# Reshaping a minibinder against PurH

A tyrosine sits on a helix of the bacterial bifunctional purine biosynthesis protein PurH, offering an aromatic ring to pack against and a hydroxyl for hydrogen bonding. Together with nearby strands and loops, it forms the site for a 93-residue minibinder.

Target sequence: MTGVLGGLLVQNQDVIEENPADWQVVTKRQPSEQERVALEFAWKSVKYVKSNGIIITNDRQVLGVGPGQTNRVASVKIAIEQAKDRLDGAALASDAFFPFADNIEEIAAAGIKAIIQPGGSVRDEESIEAADKYGLTMIFTGVRHFRH

Starting binder: HRRRRYTITAYLFDASDKNGRVIIVEMTFLPDEVDAALAVVKKAAREQAKRFEDPNFILQLEDADDPDAPPESKVANSLDEALRGLDIRAYLV

Computed backbone of the complex, before any changes:
């Protein structure tokens, strides 16, 4: 019955360009060209995921989404489960910082080698050390994307 | 006697889009409206997908009355594939 439905909302948003020059590669390993494209796509996409939000992409496709769990590790597991077979060249974006280095270790164990997050945890050094230990590349944007 | 509301949202992306454009197609509905809401959202999302060369879809289903309830989300390069992966009927329970 068409008269009982609420209105359909269609929005066309231009994502205002964040300046990637303000991003900091905090790891010893720099991203490859493929990884850089994937990291940028992942970061743009995670803006639309309910917090605690996790997105995994490669340079062309969104591979997994971990929406709105009570803790960030749960969102990471959901996203990895969805992306499981397609992780070569993949990047993971988190809409907020990872509070503990064990999230970095779990991401590395899944085979993901590129991470983008805001940074700003009191434990950032531990996360950077874990990323370096596993040969990951990691970017701090300094900007939180928070959806509700 | 209050009926619970749900929101289904389709986010449309293309990694090759230089402007980083996102198209959002969203509808809030009651449980007995689910088939009508899905039909409307599918039609609108397919029409909007023509604006992209290689669209990716994120589908998200939320409890509109409980902000703490975890949403269900699925990703795909095909709207039909994403909808098949999203267990909408189970979520509305």
């Amino acid at each position: 019955m068409t008269g009982v439905l609420g209105g359909l909302l269609v929005q066309n948003q231009d994502v205002i360009e964040e300046n990637p020059a303000d991003w900091q590669v905090v790891t010893k390993r720099q991203p490859s060209e493929q990884e850089r494209v994937a990291l940028e796509f992942a970061w743009k996409s995670v803006k639309y995921v309910k917090s605690n939000g996790i997105i995994i992409t490669n340079d062309r496709q969104v591979l997994g989404v971990g929406p709105g769990q009570t803790n960030r590790v749960a969102s990471v597991k959901i996203a990895i489960e969805q992306a499981k077979d397609r992780l070569d060249g993949a990047a993971l974006a988190s809409d907020a910082f990872f509070p503990f280095a064990d999230n970095i270790e779990e991401i590395a164990a899944a085979g993901i080698k590129a991470i983008i997050q805001p940074g700003g945890s009191v434990r950032d050094e531990e996360s950077i050390e874990a990323a370096d230990k596993y040969g990951l590349t990691m970017i701090f944007t300094g900007v939180r994307h928070f959806r509700h | 006697h209050r009926r619970r509301r749900y929101t289904i949202t389709a986010y449309l992306f293309d990694a090759s889009d230089k402007n980083g454009r996102v198209i959002i197609v969203e509808m809030t509905f009651l449980p007995d409206e689910v088939d009508a809401a899905l039909a409307v959202v599918k039609k609108a999302a397919r029409e909007q997908a023509k604006r992209f060369e290689d669209p990716n879809f994120i589908l998200q289903l939320e409890d509109a009355d409980d902000p703490d309830a975890p949403p269900e989300s699925k990703v795909a390069n095909s709207l039909d594939e994403a909808l098949r992966g999203l267990d909408i009927r189970a979520y509305l329970v």

The structures here are computed rather than measured, as is every verdict on whether a replacement helps or hurts binding.

That tyrosine is the target's Y48. At the start, binder residues Y11, F13, V22 and I24 gather around it, while the binder's second strand pairs with the target's backbone at L9 and Q11.

## I24E/E33Q

Against the starting design, I24E/E33Q is predicted to bind better. On the second strand, E24 gives up isoleucine's contact with the target's Y48, keeps the backbone pairing, and adds hydrogen bonds to target Q11 and Q13. A carboxylate plausibly suits these glutamines, though the credit is shared with loop residue Q33, which stays on target L5 and leaves V4. Both replacements are kept.

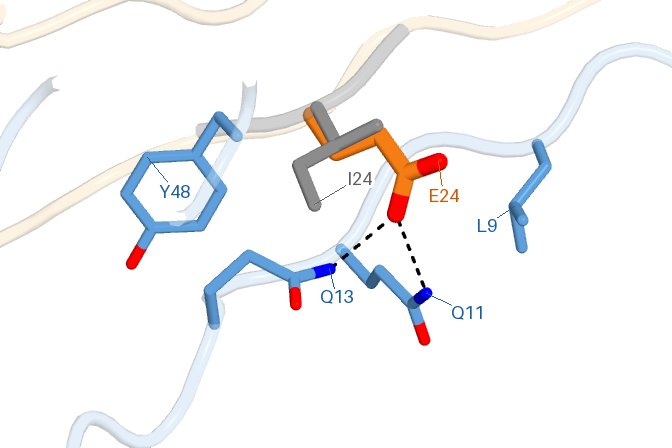
I24E, with the old side chain in gray, the new one in orange, and target L9, Q11, Q13 and Y48 in blue. Here and below, any dashes link polar atoms that lie close in one sampled model; a bond that most other predictions lack is treated as absent in the text.

## I23A/E26D

The predicted change in binding for I23A/E26D is a decrease. Binder I23 only grazes the target, but E26 pairs with and rests against target L9, and D26 holds no lasting contact. Alanine and aspartate favor strands less than the residues they replace, which may loosen this edge. The candidate is dropped.

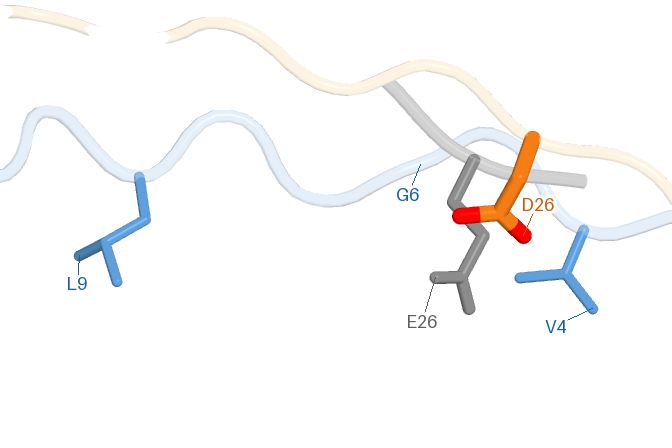
E26D with target V4, G6 and L9.

## A15H/L30F

For A15H/L30F, the computed verdict is far worse, and no reliable complex emerges. The binder's loop residue A15 nestles against target F41 and R60, where a histidine ring may not fit. L30 has no stable target contact, though replacing it could disturb the binder itself. Neither is kept.

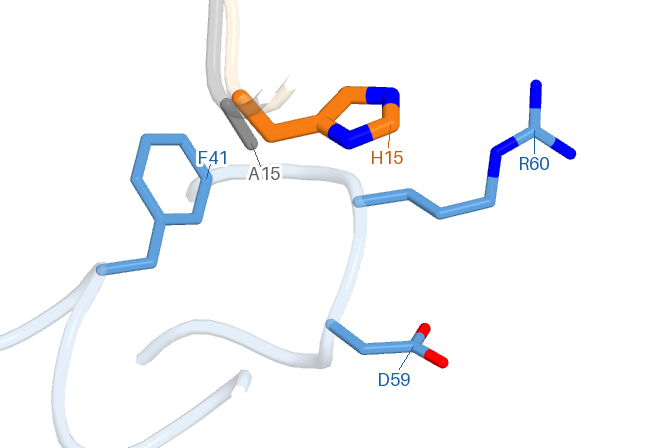
A15H with target F41, D59 and R60.

## K74G/V75P

In the modelled complex, K74G/V75P binds more favorably than the best design so far. Binder V75 lies along target V62 through V65, whereas P75 rests on target Q82. Position 74 remains marginal, and binder I58 gains contact with target V65. The contacts don't readily explain the gain, though glycine and proline may reshape the loop helpfully. Both carry forward.

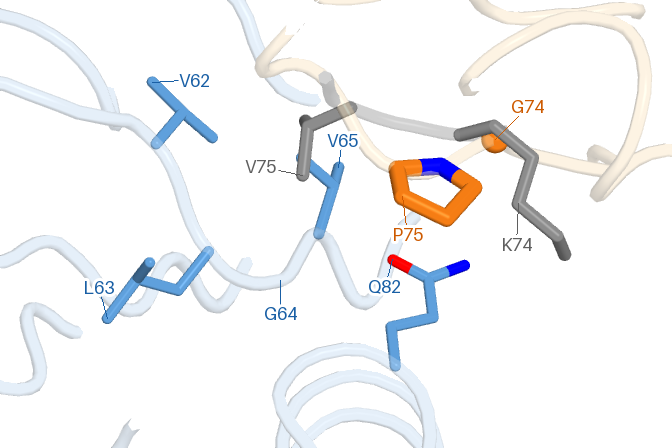
V75P and K74G with target V62, L63, G64, V65 and Q82.

## N19R/M27L/K42R

The N19R/M27L/K42R candidate is expected to gain affinity. On the second strand, L27 keeps methionine's contact with target L5 and also reaches L8. Binder position 19 still only brushes target V15, and 42 makes no steady contact. Leucine settling among leucines is a likely explanation, but it is not tested alone. All three stay.

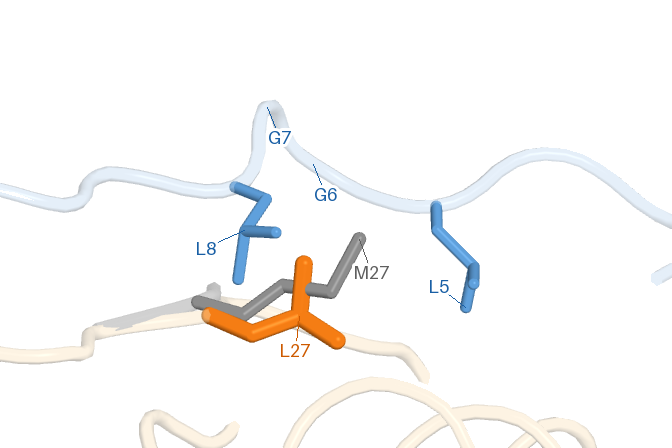
M27L with target L5, G6, G7 and L8.

## I58V/A76N

Compared with the best design so far, I58V/A76N is predicted to be far worse. On the third strand, I58 fills a largely hydrophobic patch of target S45, V49, I55 and V65. The shorter valine meets only V62 and V65. In the binder's loop, N76 nearly loses alanine's contact with target V62. Thinner packing at either position could be responsible, and both replacements are discarded.

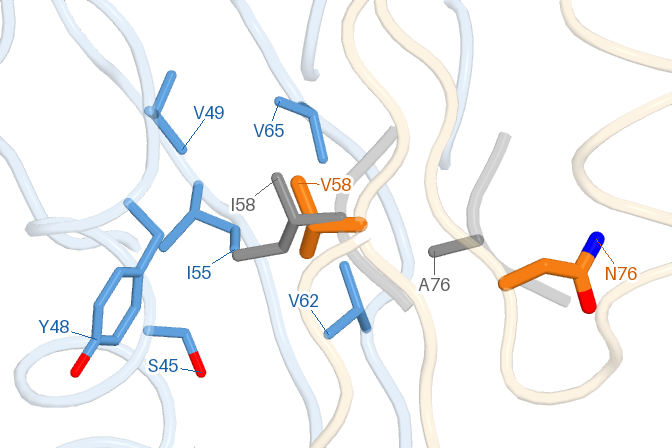
I58V and A76N with target S45, Y48, V49, I55, V62 and V65.

## Y11D/N56L

For Y11D/N56L, predicted binding falls steeply, and the binder cannot be placed with confidence. Aspartate removes the first-strand ring that lies against target Q13 and Y48. Leucine's side chain cannot reproduce the hydrogen bonds from binder N56 to the backbone of target R60 and V62. Either loss might be enough, and the candidate is set aside.

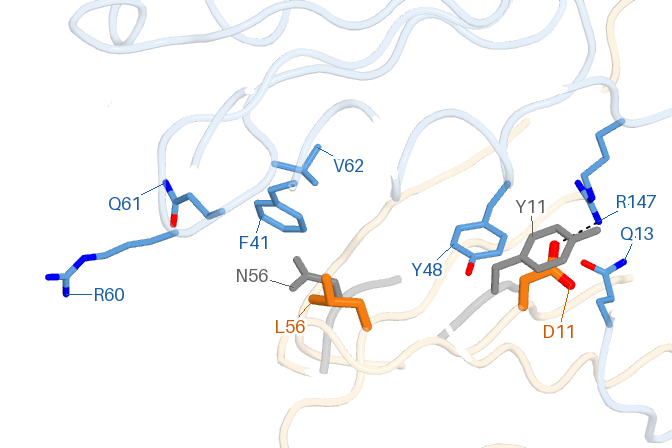
N56L and Y11D with target Q13, F41, Y48, R60, Q61, V62 and R147.

## F13L/E72R/S73A

The computed call on F13L/E72R/S73A is better. On the first strand, L13 retains target F41 and S45 while releasing V62. In the loop, A73 sheds serine's side-chain hydrogen bonds but keeps its packing against target V65 and P67 and its backbone bond to Q82. Binder position 72 still skims P67, while binder G20 gains a backbone bond to target K44. No single contact clearly explains the improvement. All three are adopted.

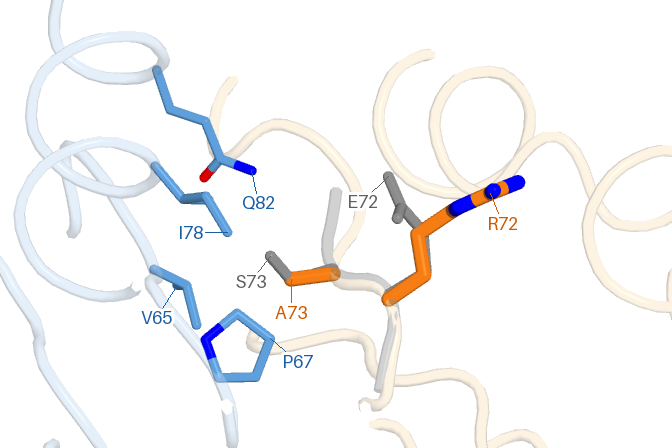
S73A and E72R with target V65, P67, I78 and Q82.

## G20A/N56R

When modelled with the target, G20A/N56R binds far less favorably, with no dependable pose. Arginine replaces the compact amide that grips the backbone of target R60 and V62, bringing bulk and positive charge near R60. Alanine may also strain the binder loop where G20 reaches target K44. The best design so far stands.

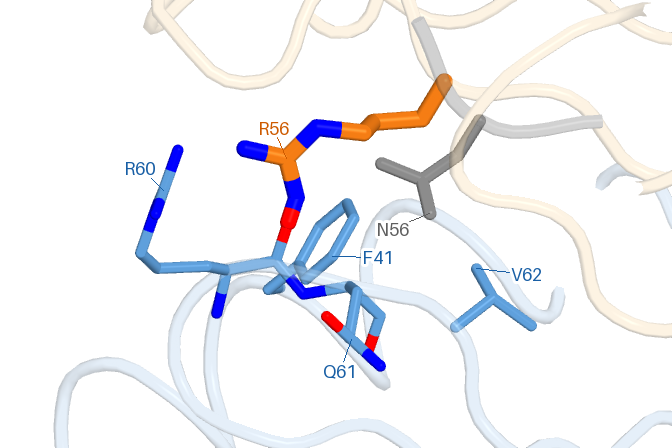
N56R with target F41, R60, Q61 and V62.

## R19V/I58E/P71M

R19V/I58E/P71M is expected to lose much of the binder's affinity, and its placement is uncertain. Glutamate would bury a charge where binder I58 meets target S45, I55 and V65, which is probably costly. The binder also loses the loop proline resting on target K50, P67 and G68, while position 19 is peripheral. None is retained.

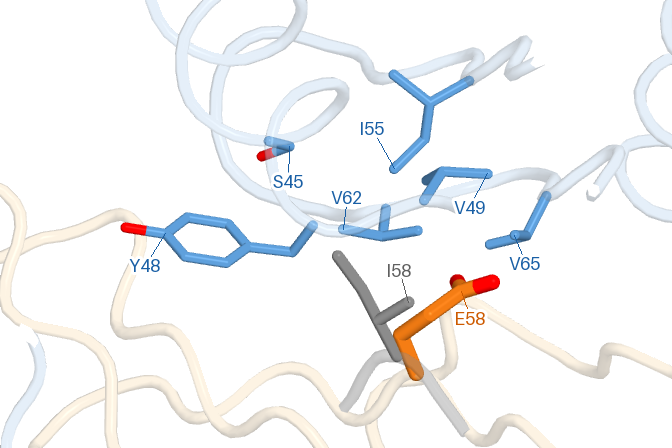
I58E, laid onto the earlier design's pose, with target S45, Y48, V49, I55, V62 and V65.

## F29Y/I58M

Relative to the best design so far, F29Y/I58M is predicted to bind worse. M58 keeps target V65 but trades S45 and I55 for Y48 and V49, and Y29 loses a faint touch on target L5. Shape may therefore matter at binder position 58, beyond being hydrophobic. Both are dropped.

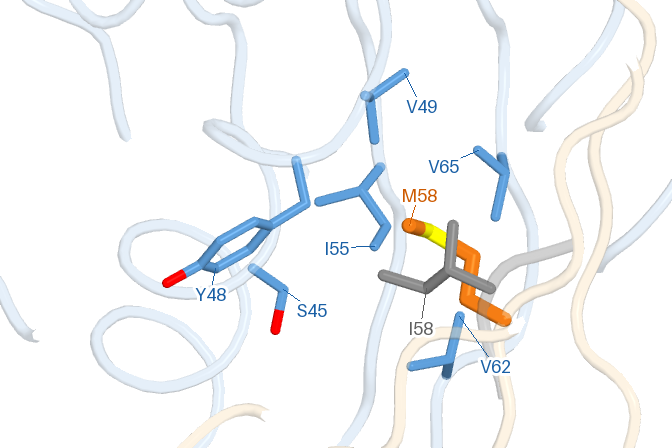
I58M with target S45, Y48, V49, I55, V62 and V65.

## Y11V/Q60K

Computed binding decreases with Y11V/Q60K. V11 still touches target Y48 but no longer reaches Q13. On the third strand, K60 keeps a hydrogen bond to the target's Y48 backbone, yet loses glutamine's bond to the K50 backbone and its contact with P67. Each seems to cover less of the site, and neither stays.

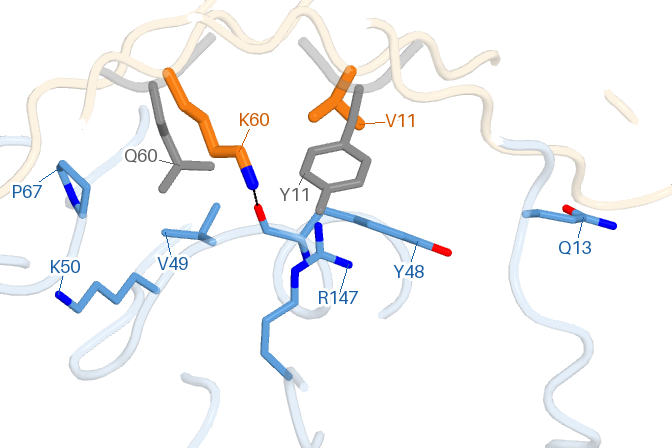
Q60K and Y11V with target Q13, Y48, V49, K50, P67 and R147.

## L13F/E26R/A73V

For L13F/E26R/A73V, the prediction comes out worse. F13 regains target V62, and R26 preserves the pairing and packing with target L9. V73 stays on target V65 and P67 but loses the backbone bond to Q82, perhaps because its branching displaces the loop. The charge reversal at binder position 26 could also contribute. The candidate is discarded.

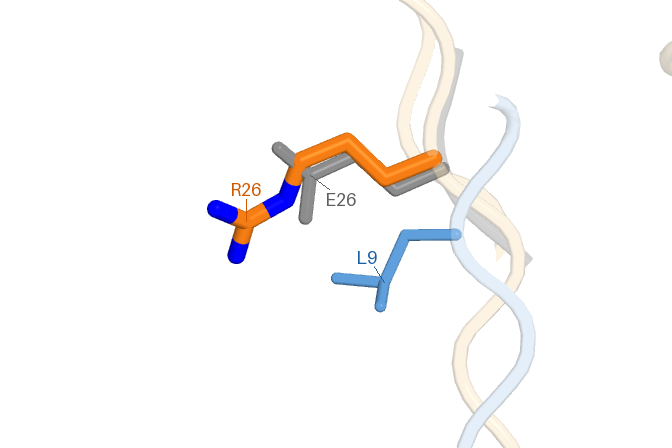
E26R with target L9.

## D54N/I88V

In the computed complex, D54N/I88V binds more favorably than the best design so far. The binder's loop residue 54 exchanges a salt bridge with target R60 for a hydrogen bond to that residue's backbone, possibly a steadier partner than a flexible arginine side chain. Position 88 makes no lasting target contact, though an indirect effect is possible. Both are kept.

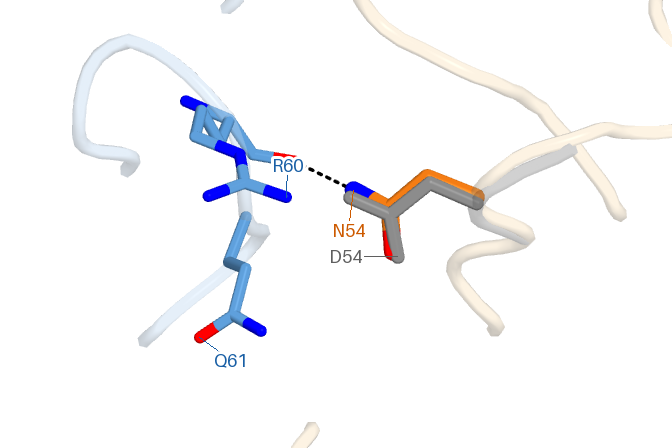
D54N with target R60 and Q61.

## A44E/Q60Y

A44E/Q60Y is expected to lose affinity by a wide margin. Y60 adds packing against target Y48 and V49 and a bond to the V49 backbone, while E44, on the binder's first helix, touches target V10 as well as L8. These added contacts don't explain the drop, but pressing a carboxylate against hydrophobic residues might. Neither is adopted.

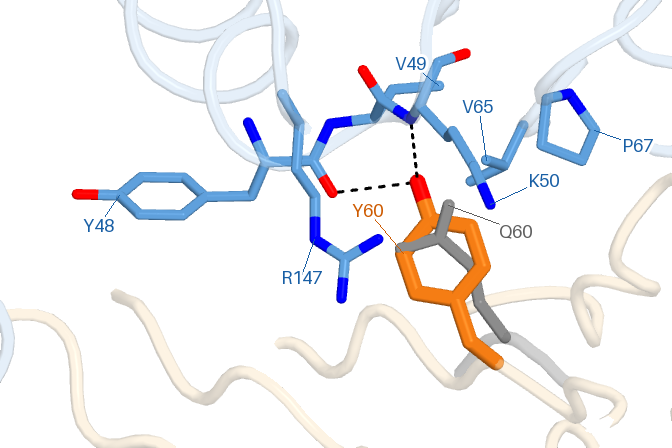
Q60Y with target Y48, V49, K50, V65, P67 and R147.

## The resulting design

The overall best is the D54N/I88V candidate, which also carries I24E/E33Q, K74G/V75P, N19R/M27L/K42R and F13L/E72R/S73A. It is predicted to bind far better than the start, with a confidently modelled interface.

Final binder: HRRRRYTITAYLLDASDKRGRVIEVELTFLPDQVDAALAVVRKAAREQAKRFENPNFILQLEDADDPDAPPRAGPANSLDEALRGLDVRAYLV

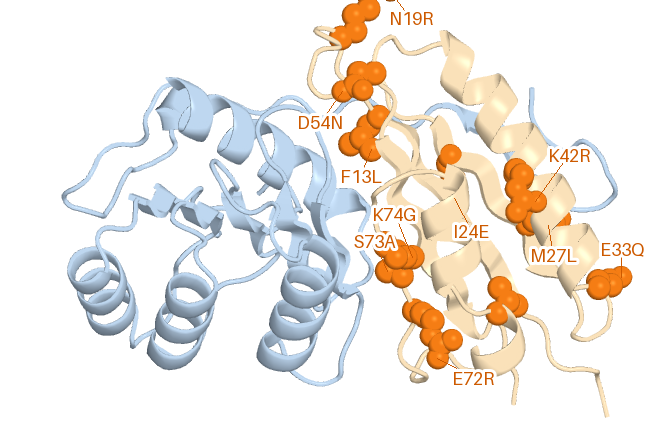
The final complex, with the target in pale blue, the binder in pale orange, and side chains that differ from the start as orange spheres.

## What this target wants

Because the replacements come in groups, preferences at single positions are inferences. Along the target's L9 to Q13 stretch, the predictions favor backbone pairing through binder V22, E24 and E26, with a polar side chain at 24 for the target's glutamines. Nonpolar binder residues L27, V40 and A44 cover target L8.

Against the target helix bearing F41, S45 and Y48, they favor a binder with tyrosine at 11, leucine at 13, a small residue at 15 and isoleucine at 58, which also reaches target I55 and V65. The binder's neutral amides N54, N56 and Q60 suit the target's available backbone groups, and compact P71 and A73 fit beside target P67.

The predictions argue against charge at binder positions 44 and 58, extra bulk at 15 and 73, shrinking 11, reshaping 58, weakening the second strand, and giving up the amides at 56 and 60.